# Fitting an antibody to the mixed surface of an Smr protein

How do you grip a surface where oily side chains sit right beside charges of both signs? Covering the first pays off, while covering the second can be costly unless a polar partner replaces the displaced water. That is the problem posed by this site on an Smr/MutS family protein from Beijerinckiaceae, and the binder is an antibody Fv. The structures and binding effects described here all come from computation, with nothing measured at the bench.

Target sequence: MIDLHGLRRQEAFIALRHFLSRAQRDGARLVLVVTGKGERGGAEDAESGVLRRNVPHWLRAAEYNAIVVGFEEATRSHGGAGALYVRLRRRDRAPRGMQSP

Starting Fv: VH: EVQLVESGGGLVQPGGSLRLSCAASGFSPGDDHMHWVRQAPGKGLEWVARILDVGNIIRYADSVKGRFTISADTSKNTAYLQMNSLRAEDTAVYYCSRRIYTPSSWIFVWGQGTLVTVSS VL: DIQMTQSPSSLSASVGDRVTITCRASQDISSYLAWYQQKPGKAPKLLIYSASTLQSGVPSRFSGSRSGTDFTLTISSLQPEDFATYYCQQSYDSTLTFGQGTKVEIK

Predicted complex (target, then binder):
Amino acid sequence: MIDLHGLRRQEAFIALRHFLSRAQRDGARLVLVVTGKGERGGAEDAESGVLRRNVPHWLRAAEYNAIVVGFEEATRSHGGAGALYVRLRRRDRAPRGMQSP
Amino acid sequence: EVQLVESGGGLVQPGGSLRLSCAASGFSPGDDHMHWVRQAPGKGLEWVARILDVGNIIRYADSVKGRFTISADTSKNTAYLQMNSLRAEDTAVYYCSRRIYTPSSWIFVWGQGTLVTVSS
Amino acid sequence: DIQMTQSPSSLSASVGDRVTITCRASQDISSYLAWYQQKPGKAPKLLIYSASTLQSGVPSRFSGSRSGTDFTLTISSLQPEDFATYYCQQSYDSTLTFGQGTKVEIK
Repeated sequence: MIDLHGLRRQEAFIALRHFLSRAQRDGARLVLVVTGKGERGGAEDAESGVLRRNVPHWLRAAEYNAIVVGFEEATRSHGGAGALYVRLRRRDRAPRGMQSP
Repeated sequence: EVQLVESGGGLVQPGGSLRLSCAASGFSPGDDHMHWVRQAPGKGLEWVARILDVGNIIRYADSVKGRFTISADTSKNTAYLQMNSLRAEDTAVYYCSRRIYTPSSWIFVWGQGTLVTVSS
Repeated sequence: DIQMTQSPSSLSASVGDRVTITCRASQDISSYLAWYQQKPGKAPKLLIYSASTLQSGVPSRFSGSRSGTDFTLTISSLQPEDFATYYCQQSYDSTLTFGQGTKVEIK
């Protein structure tokens, strides 16, 4: 689990990338990403609302294709402050010594 | 049960240096925020610095920026505050605090504090 | 920069009184506000988080509320053990800003 709440957008972007890469390497298959509760109808530039809106977009980017299988909003019982379940792809290992001619 | 223990405080002259440690026990290492907060004698609480070890995401209060360095050693479950160029106004009890998210609440755990006195 | 303005700076009250402490944020912070109690020589203790949610193990006489950028801690019936200094603290951004504190003295 990682808590991004209170981070600036760029800080959250960096932290999320490192967290998901490490979680995949460590064999996790499902992780919780806390983004914080955005205000309903609040300003788009509110920090908590910014992360709640942006993290889904980041997770869809091509750089996460090898890491992220999918994600969904957590239920209230698992993320009352705004959170996503993120499903991670199993890391495959290629045999060593395979070469192109 | 989470416990935090600060150490490394003491008496130091202006311009000197100290390194504070915050050892955590009672939970697995996690990607939670570690904070240093200080309280001058008879004064209120002042946030000093925060680290999120994953990605090395660090912030400092303006009053300490350039003089203090926060760091963490996840293998030892310990955070550090390196304090350089100390001034009389840095005299305070220094607390470490950890913000732990759970689905039902945020839990803030505080250590007992360690006293730093900067005096000639 | 988010500033928290807390009032009063001190107050005196009798056991059984209703006590109200106020914090105002310099900008919208949603409900990202916590209330702490601190007794002399001790670390702060969390009472209320998310503006109005009571921390586990805290007596129900403590309550918190929000109106816009104004936040209130209420002690419905003051007890002798409530003699302490109280702080609000915002957690809206990546820094933690505390109010100046309110010292509650028992008459």

Heavy- and light-chain residues carry the prefixes H: and L:, and target residues have none. Numbering runs sequentially along each chain. Each round modifies the working design, meaning the best one so far.

## Round 1

We begin with H:Asp31Asn and H:Ser104Arg. The aspartate, in CDR-H1, forms a salt bridge with Arg22, while the CDR-H3 serine has no lasting contact. Once both are in the sequence, predicted affinity is higher, and they enter the working design.

H:Asn31 trades the salt bridge for a hydrogen bond to the Met1 backbone and contact with Phe19. H:Arg104 only grazes Ser77. A neutral amide may suit this partly oily spot, though either substitution could be responsible.

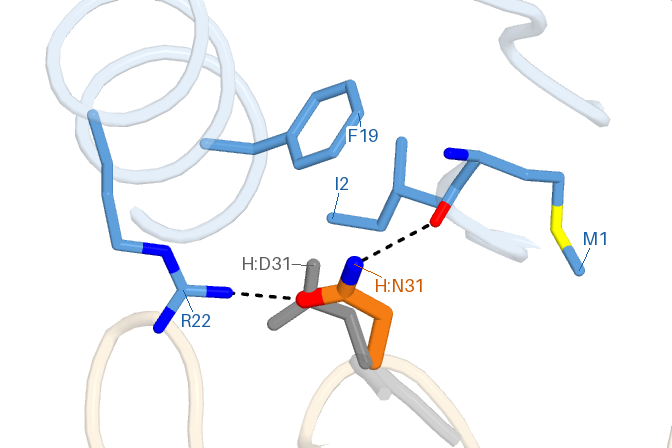
H:Asp31Asn beside Met1, Ile2, Phe19 and Arg22, with the old side chain gray, the new one orange and target residues blue. Dashes in these pictures mark polar contacts in a single prediction; the text goes by what most predictions agree on, which may be fewer bonds.

## Round 2

H:Ile57Val shortens a CDR-H2 residue resting against Glu11 and Ile14, and H:Pro103Arg replaces a proline that brushes Arg76 and Gly79. With these introduced, modelled affinity falls, so neither is kept.

Valine retains Glu11 but loses Ile14, and the arginine finds no steady partner. The missing methyl group may leave the target's helix less well covered.

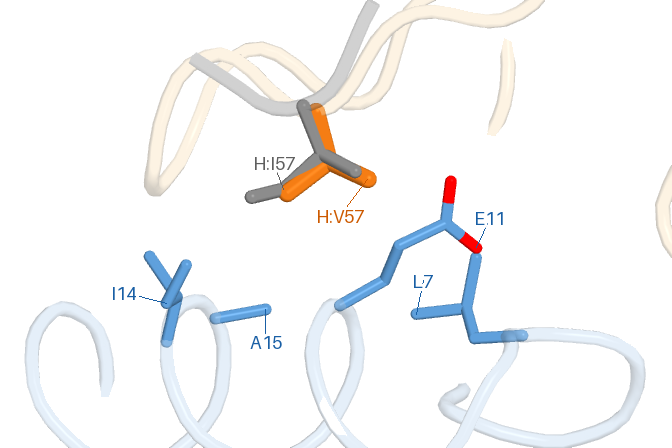
H:Ile57Val with Leu7, Glu11, Ile14 and Ala15.

## Round 3

H:Leu52Phe enlarges a side chain lightly touching Asp3, Leu7 and Ala15. It comes with L:Ser31Arg, at a position making no stable contact. In this variant, the predicted hold on the target is weaker, and the pair is dropped.

The phenyl ring meets all three residues plus Ile2, while L:Arg31 stays unengaged. However, H:Ile57 loses Ile14, suggesting that the added bulk disturbs its neighbors.

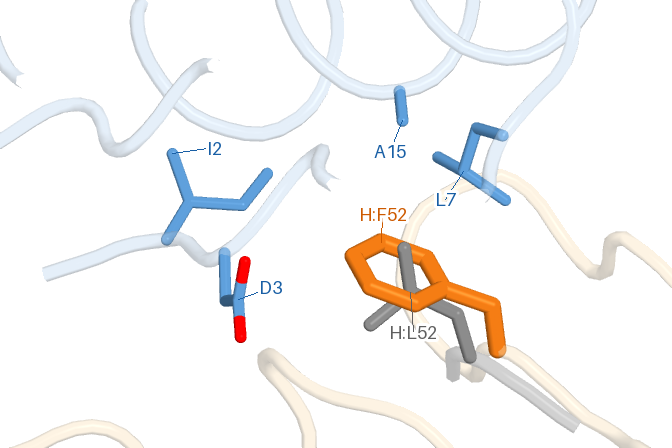
H:Leu52Phe with Ile2, Asp3, Leu7 and Ala15.

## Round 4

Next come H:Asn31Tyr and H:Trp106His. The asparagine contacts Met1 and Phe19; the tryptophan hydrogen-bonds to Asp3 and lies against Asp3, His5 and Val34. As a result of the pair, much predicted affinity is lost, and the working design stands.

No reliable bound arrangement emerges. Histidine plausibly covers too little of the tryptophan's footprint, but there are no contacts to check this against.

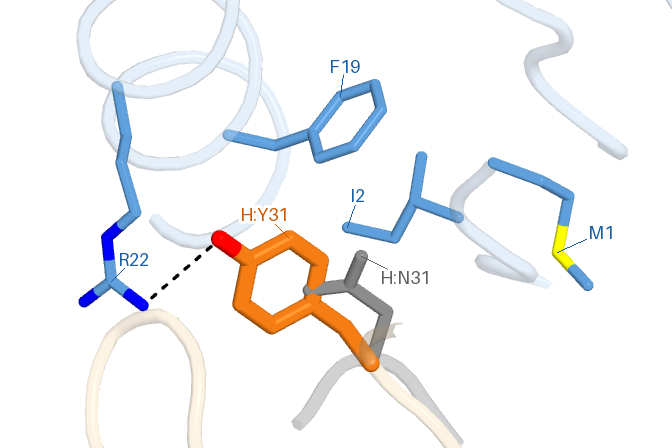
H:Asn31Tyr with Met1, Ile2, Phe19 and Arg22.

## Round 5

H:Asn31Ile removes the amide bonded to Met1, and L:Tyr32Asn removes a CDR-L1 ring lying against His5 and Ser48. In silico, affinity is about on par with the working design, which stays in place.

H:Ile31 makes no steady contact, and L:Asn32 just reaches His5. New contacts from H:His33, H:Leu52 and H:Pro103 may compensate. Neither original side chain appears indispensable here.

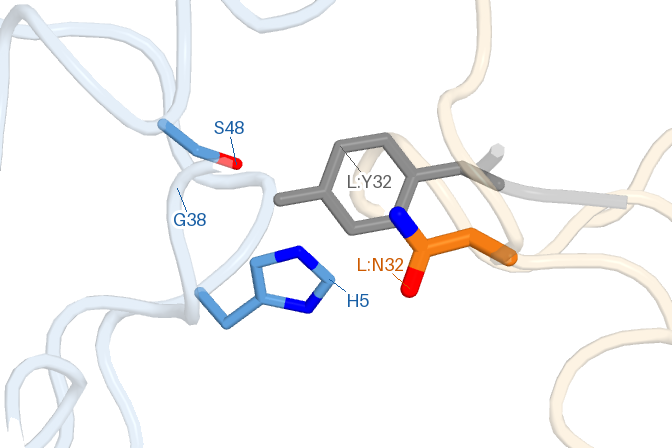
L:Tyr32Asn with His5, Gly38 and Ser48.

## Round 6

H:Asn31Asp restores the starting residue beside Met1 and Phe19, while H:Gly55Tyr adds a ring where glycine skims Ile14 and His18. The computed verdict is a badly impaired binder, and both are discarded.

The complex has no dependable geometry. Since the starting design accommodates aspartate, suspicion falls on the tyrosine, which may not fit so close to the helix.

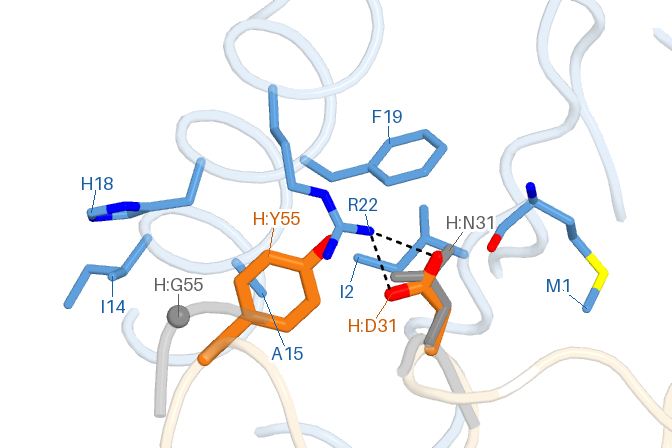
H:Asn31Asp and H:Gly55Tyr with Met1, Ile2, Ile14, Ala15, His18, Phe19 and Arg22.

## Round 7

H:Asp53Pro changes a CDR-H2 residue with no steady target contact, and H:Pro103Arg again replaces the proline near Arg76 and Gly79. Once these are in, expected affinity is higher, and both carry forward.

Neither new residue engages the target, but the Fv shifts. The L:Ser91 backbone gains a hydrogen bond to His5, while the salt bridges from H:Arg50 to Glu11 and H:Arg99 to Asp3 disappear, along with H:Arg99's bond to the His5 backbone. These contacts do not explain the gain. Proline restricts the backbone, so altered loop shape is one possibility.

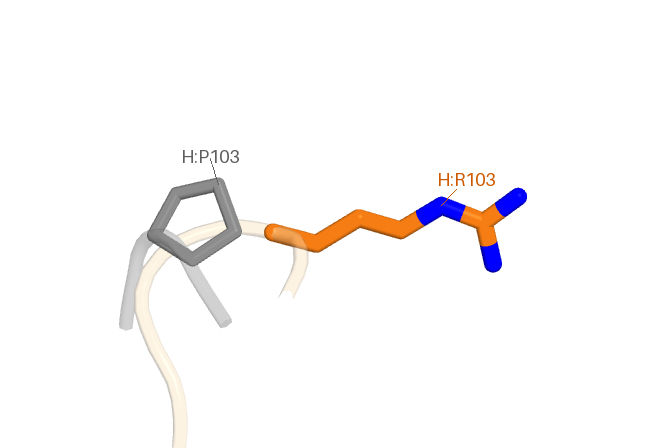
H:Pro103Arg, with the old binder laid onto the new pose and no target residue close enough to draw.

## Round 8

H:Asn31Tyr returns, now with H:Tyr101Asn. The asparagine currently touches Phe19, and the CDR-H3 tyrosine covers Met1 and Leu32. With both introduced, predicted affinity drops sharply, and they are set aside.

H:Tyr31 reaches Phe19 and Arg22 and hydrogen-bonds to Asp26, but H:Asn101 keeps only Met1, and H:Val54 loses Ile2. The lost hydrophobic cover may outweigh the new contacts.

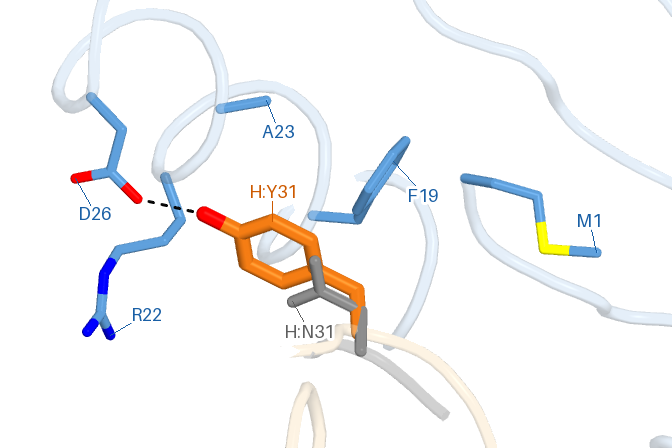
H:Asn31Tyr with Met1, Phe19, Arg22, Ala23 and Asp26.

## Round 9

H:Leu52Ile rebranches a side chain loosely touching Ile2, Asp3, Leu7 and Ala15, and H:Trp106Tyr shrinks the ring against Met1 and Asp3. In this variant, the modelled grip is weaker, so the working design is unchanged.

The Fv moves, placing H:Ile52 against Leu7 and H:Tyr106 against Asp3 and His5. The bridges to Glu11 and Asp3 return, yet are not enough. As in round 4, a smaller ring may be a poor stand-in for tryptophan.

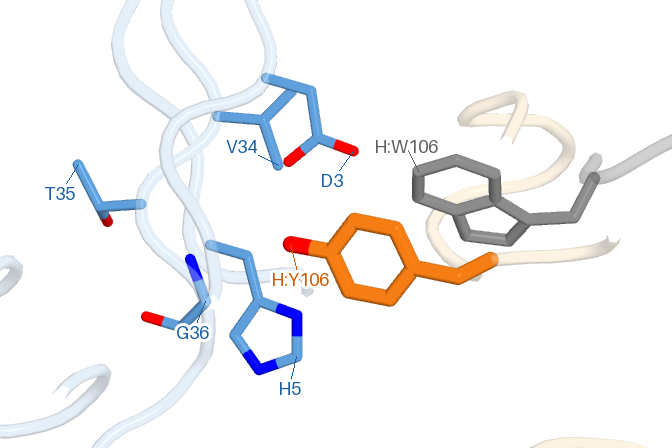
H:Trp106Tyr with Asp3, His5, Val34, Thr35 and Gly36, the old binder laid onto the new pose.

## Round 10

H:Asn31Thr alters the residue against Phe19, and H:Gly55Arg puts a long cation where glycine grazes Ile14 and His18. As a result, computed affinity suffers heavily, and neither is retained.

The model gives no trustworthy placement. Two chemically different large residues at H:55 have now accompanied this outcome, which hints at a lack of room, although H:31 changes both times.

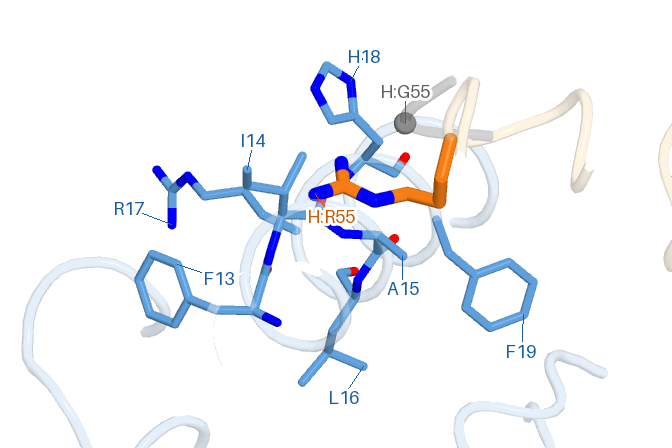
H:Gly55Arg with the target helix from Phe13 to Phe19, the variant laid onto the earlier design's pose.

## Round 11

H:His33Lys replaces a CDR-H1 ring that bonds to the Asp3 backbone and touches Leu7. L:Tyr32Leu replaces one that rests on His5 and bonds to the Lys37 backbone. In silico, affinity declines steeply relative to the working design, and the pair is dropped.

Lysine keeps the histidine's contacts, adding a salt bridge to Asp3 and a bond to the His5 backbone. But leucine hardly reaches His5, and H:Ile57 loses Ile14. H:Arg99 also bridges to Asp3, so crowding two cations there may cost more than it earns.

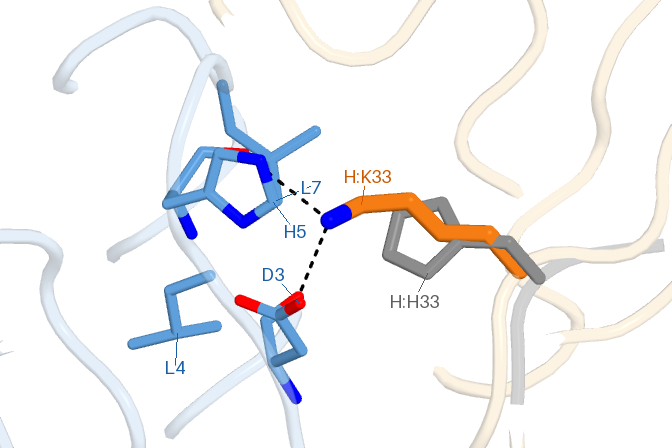
H:His33Lys with Asp3, Leu4, His5 and Leu7.

## Round 12

H:Val54Leu lengthens the CDR-H2 residue against Ile2, His18 and Phe19, while L:Tyr92Thr trims a CDR-L3 ring brushing His5, Gly6 and Ser48. The prediction is a much poorer binder, so neither stays.

Leucine keeps His18 and Phe19 but loses Ile2, and H:Ile57 slips from Ile14 to Leu7. Threonine still skims His5 and Gly6. Leucine's forked end may seat the heavy-chain loop awkwardly.

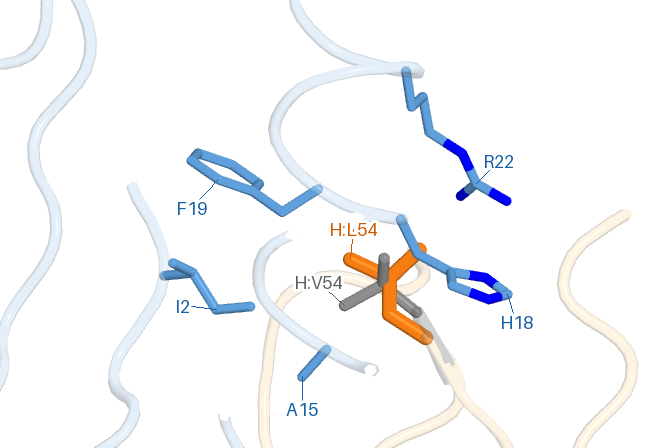
H:Val54Leu with Ile2, Ala15, His18, Phe19 and Arg22.

## Round 13

This round combines H:Val54Glu, L:Tyr32Glu and L:Tyr92Ser. The valine touches Ile2, His18 and Phe19; L:Tyr32 contacts His5 and Lys37; L:Tyr92 lies loosely by His5, Gly6 and Ser48. Once all three are in, predicted affinity is higher, and they join the working design.

H:Glu54 preserves the valine's contacts while adding a hydrogen bond to His18 and a salt bridge with Arg22. Its methylenes can cover the oily patch while its carboxylate reaches the polar rim, a likely advantage over leucine. L:Glu32 hydrogen-bonds to His5, and L:Ser92 remains peripheral. H:Arg50 regains Glu11, while H:Tyr101 leaves Met1 and Leu32. The credit cannot be divided among the three substitutions.

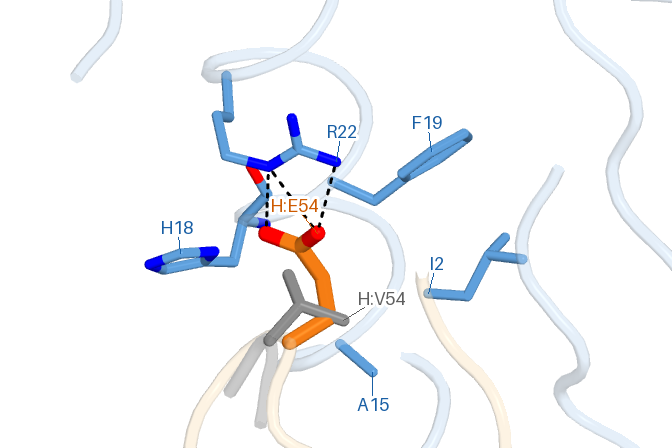
H:Val54Glu with Ile2, Ala15, His18, Phe19 and Arg22.

## Round 14

H:Glu54Met removes the carboxylate serving His18 and Arg22. H:Ile57Arg puts a charge against Glu11, Ile14 and Ala15, and H:Tyr101Gln removes the ring now touching His78. With these introduced, expected affinity plunges, and all are discarded.

No convincing complex forms. Three contact residues change character at once, so the cause cannot be singled out.

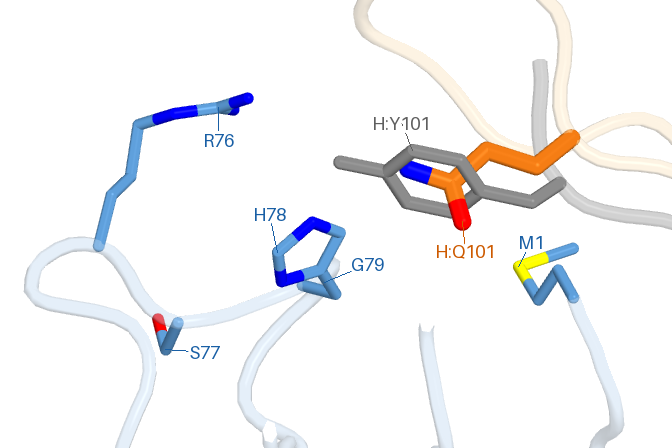
H:Tyr101Gln with Met1, Arg76, Ser77, His78 and Gly79, the variant laid onto the earlier design's pose.

## Round 15

H:Ile57Val again shortens the residue covering Glu11, Ile14 and Ala15, alongside H:Ser105Gly, where serine grazes Gly79. In this variant, the computed hold is far weaker, and the working design stands.

Valine keeps only Glu11, echoing round 2, and glycine has no steady contact. H:Glu54 loses its hydrogen bond to His18, and H:Trp106 loses one to the His78 backbone. Thinner helix contact and a floppier CDR-H3 could both contribute.

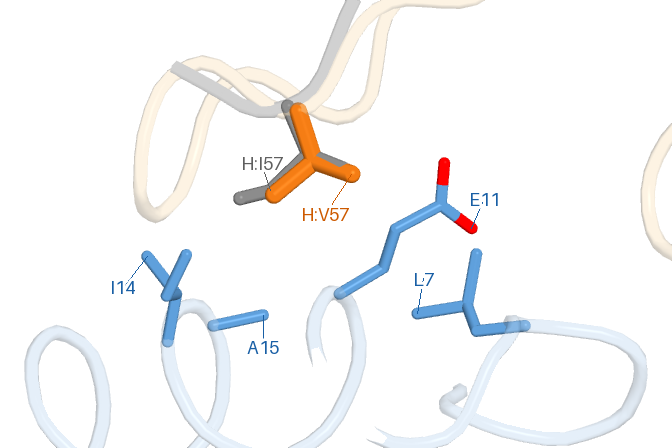
H:Ile57Val with Leu7, Glu11, Ile14 and Ala15.

## Round 16

H:Asn31Pro replaces the residue contacting Met1 and Ile2, H:Tyr101Leu the ring against His78, and L:Glu32Tyr the carboxylate bonded to His5. As a result, a large share of predicted affinity is lost, and none is kept.

Proline touches Ile2 and Phe19, leucine touches Met1, and tyrosine rests on His5. The hydrogen bonds from H:31 and L:32 vanish, as does H:Glu54's to His18, and H:Arg59 replaces H:Arg50 at Glu11. Together, the lost polar contacts may explain the decline.

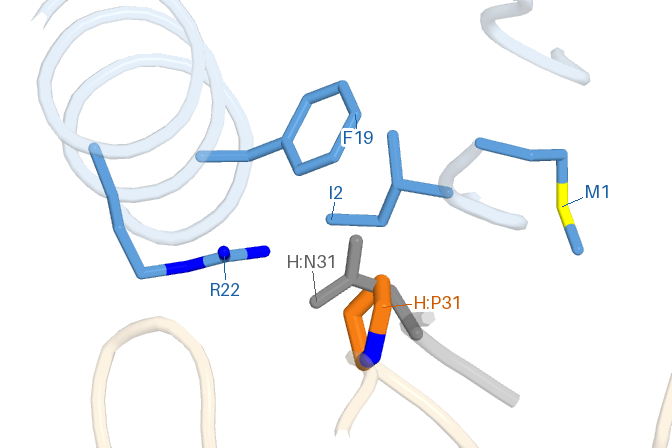
H:Asn31Pro with Met1, Ile2, Phe19 and Arg22.

## What this target asks of a binder

The best design is the one from round 13, carrying H:Asp31Asn, H:Asp53Pro, H:Val54Glu, H:Pro103Arg, H:Ser104Arg, L:Tyr32Glu and L:Tyr92Ser. It is predicted to bind far better than the start, with a confidently modelled interface.

Final Fv: VH: EVQLVESGGGLVQPGGSLRLSCAASGFSPGNDHMHWVRQAPGKGLEWVARILPEGNIIRYADSVKGRFTISADTSKNTAYLQMNSLRAEDTAVYYCSRRIYTRRSWIFVWGQGTLVTVSS VL: DIQMTQSPSSLSASVGDRVTITCRASQDISSELAWYQQKPGKAPKLLIYSASTLQSGVPSRFSGSRSGTDFTLTISSLQPEDFATYYCQQSSDSTLTFGQGTKVEIK

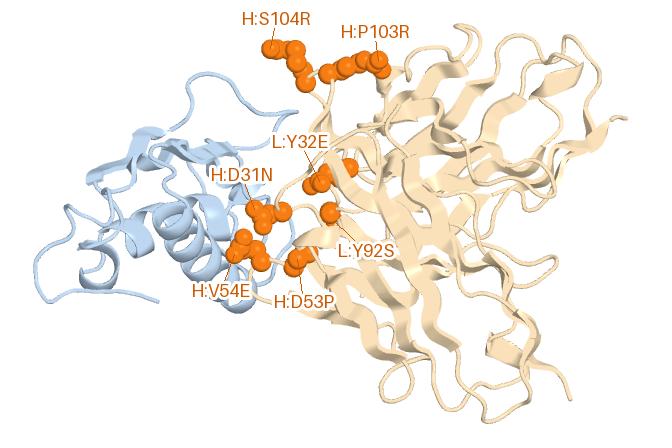
The whole final complex, with the target pale blue, the binder pale orange and side chains that differ from the start as orange spheres.

Because substitutions always come in groups, the preferences at single positions are inferences. Along the target's helix, the predictions favor glutamate at H:54 to span Ile2, His18, Phe19 and Arg22, glycine at H:55, and isoleucine at H:57. Every variant seen to lose the H:57 contact with Ile14 fares worse. H:Arg50 supplies a counter-charge for Glu11.

Around the target's N-terminal stretch, they favor H:His33 at Asp3 and Leu7, H:Arg99 at Asp3, and polar partners for Met1 and His5, supplied by H:Asn31 and L:Glu32. Large aromatic residues suit CDR-H3, with H:Trp106 covering Met1, Asp3, Val34 and Gly79, and H:Tyr101 meeting His78.

The predictions argue against bulk at H:52 or H:55, a shorter side chain at H:57, and smaller residues at H:101 or H:106. They also discourage adding salt bridges at the expense of fit, since several variants gain one and are still expected to bind more weakly.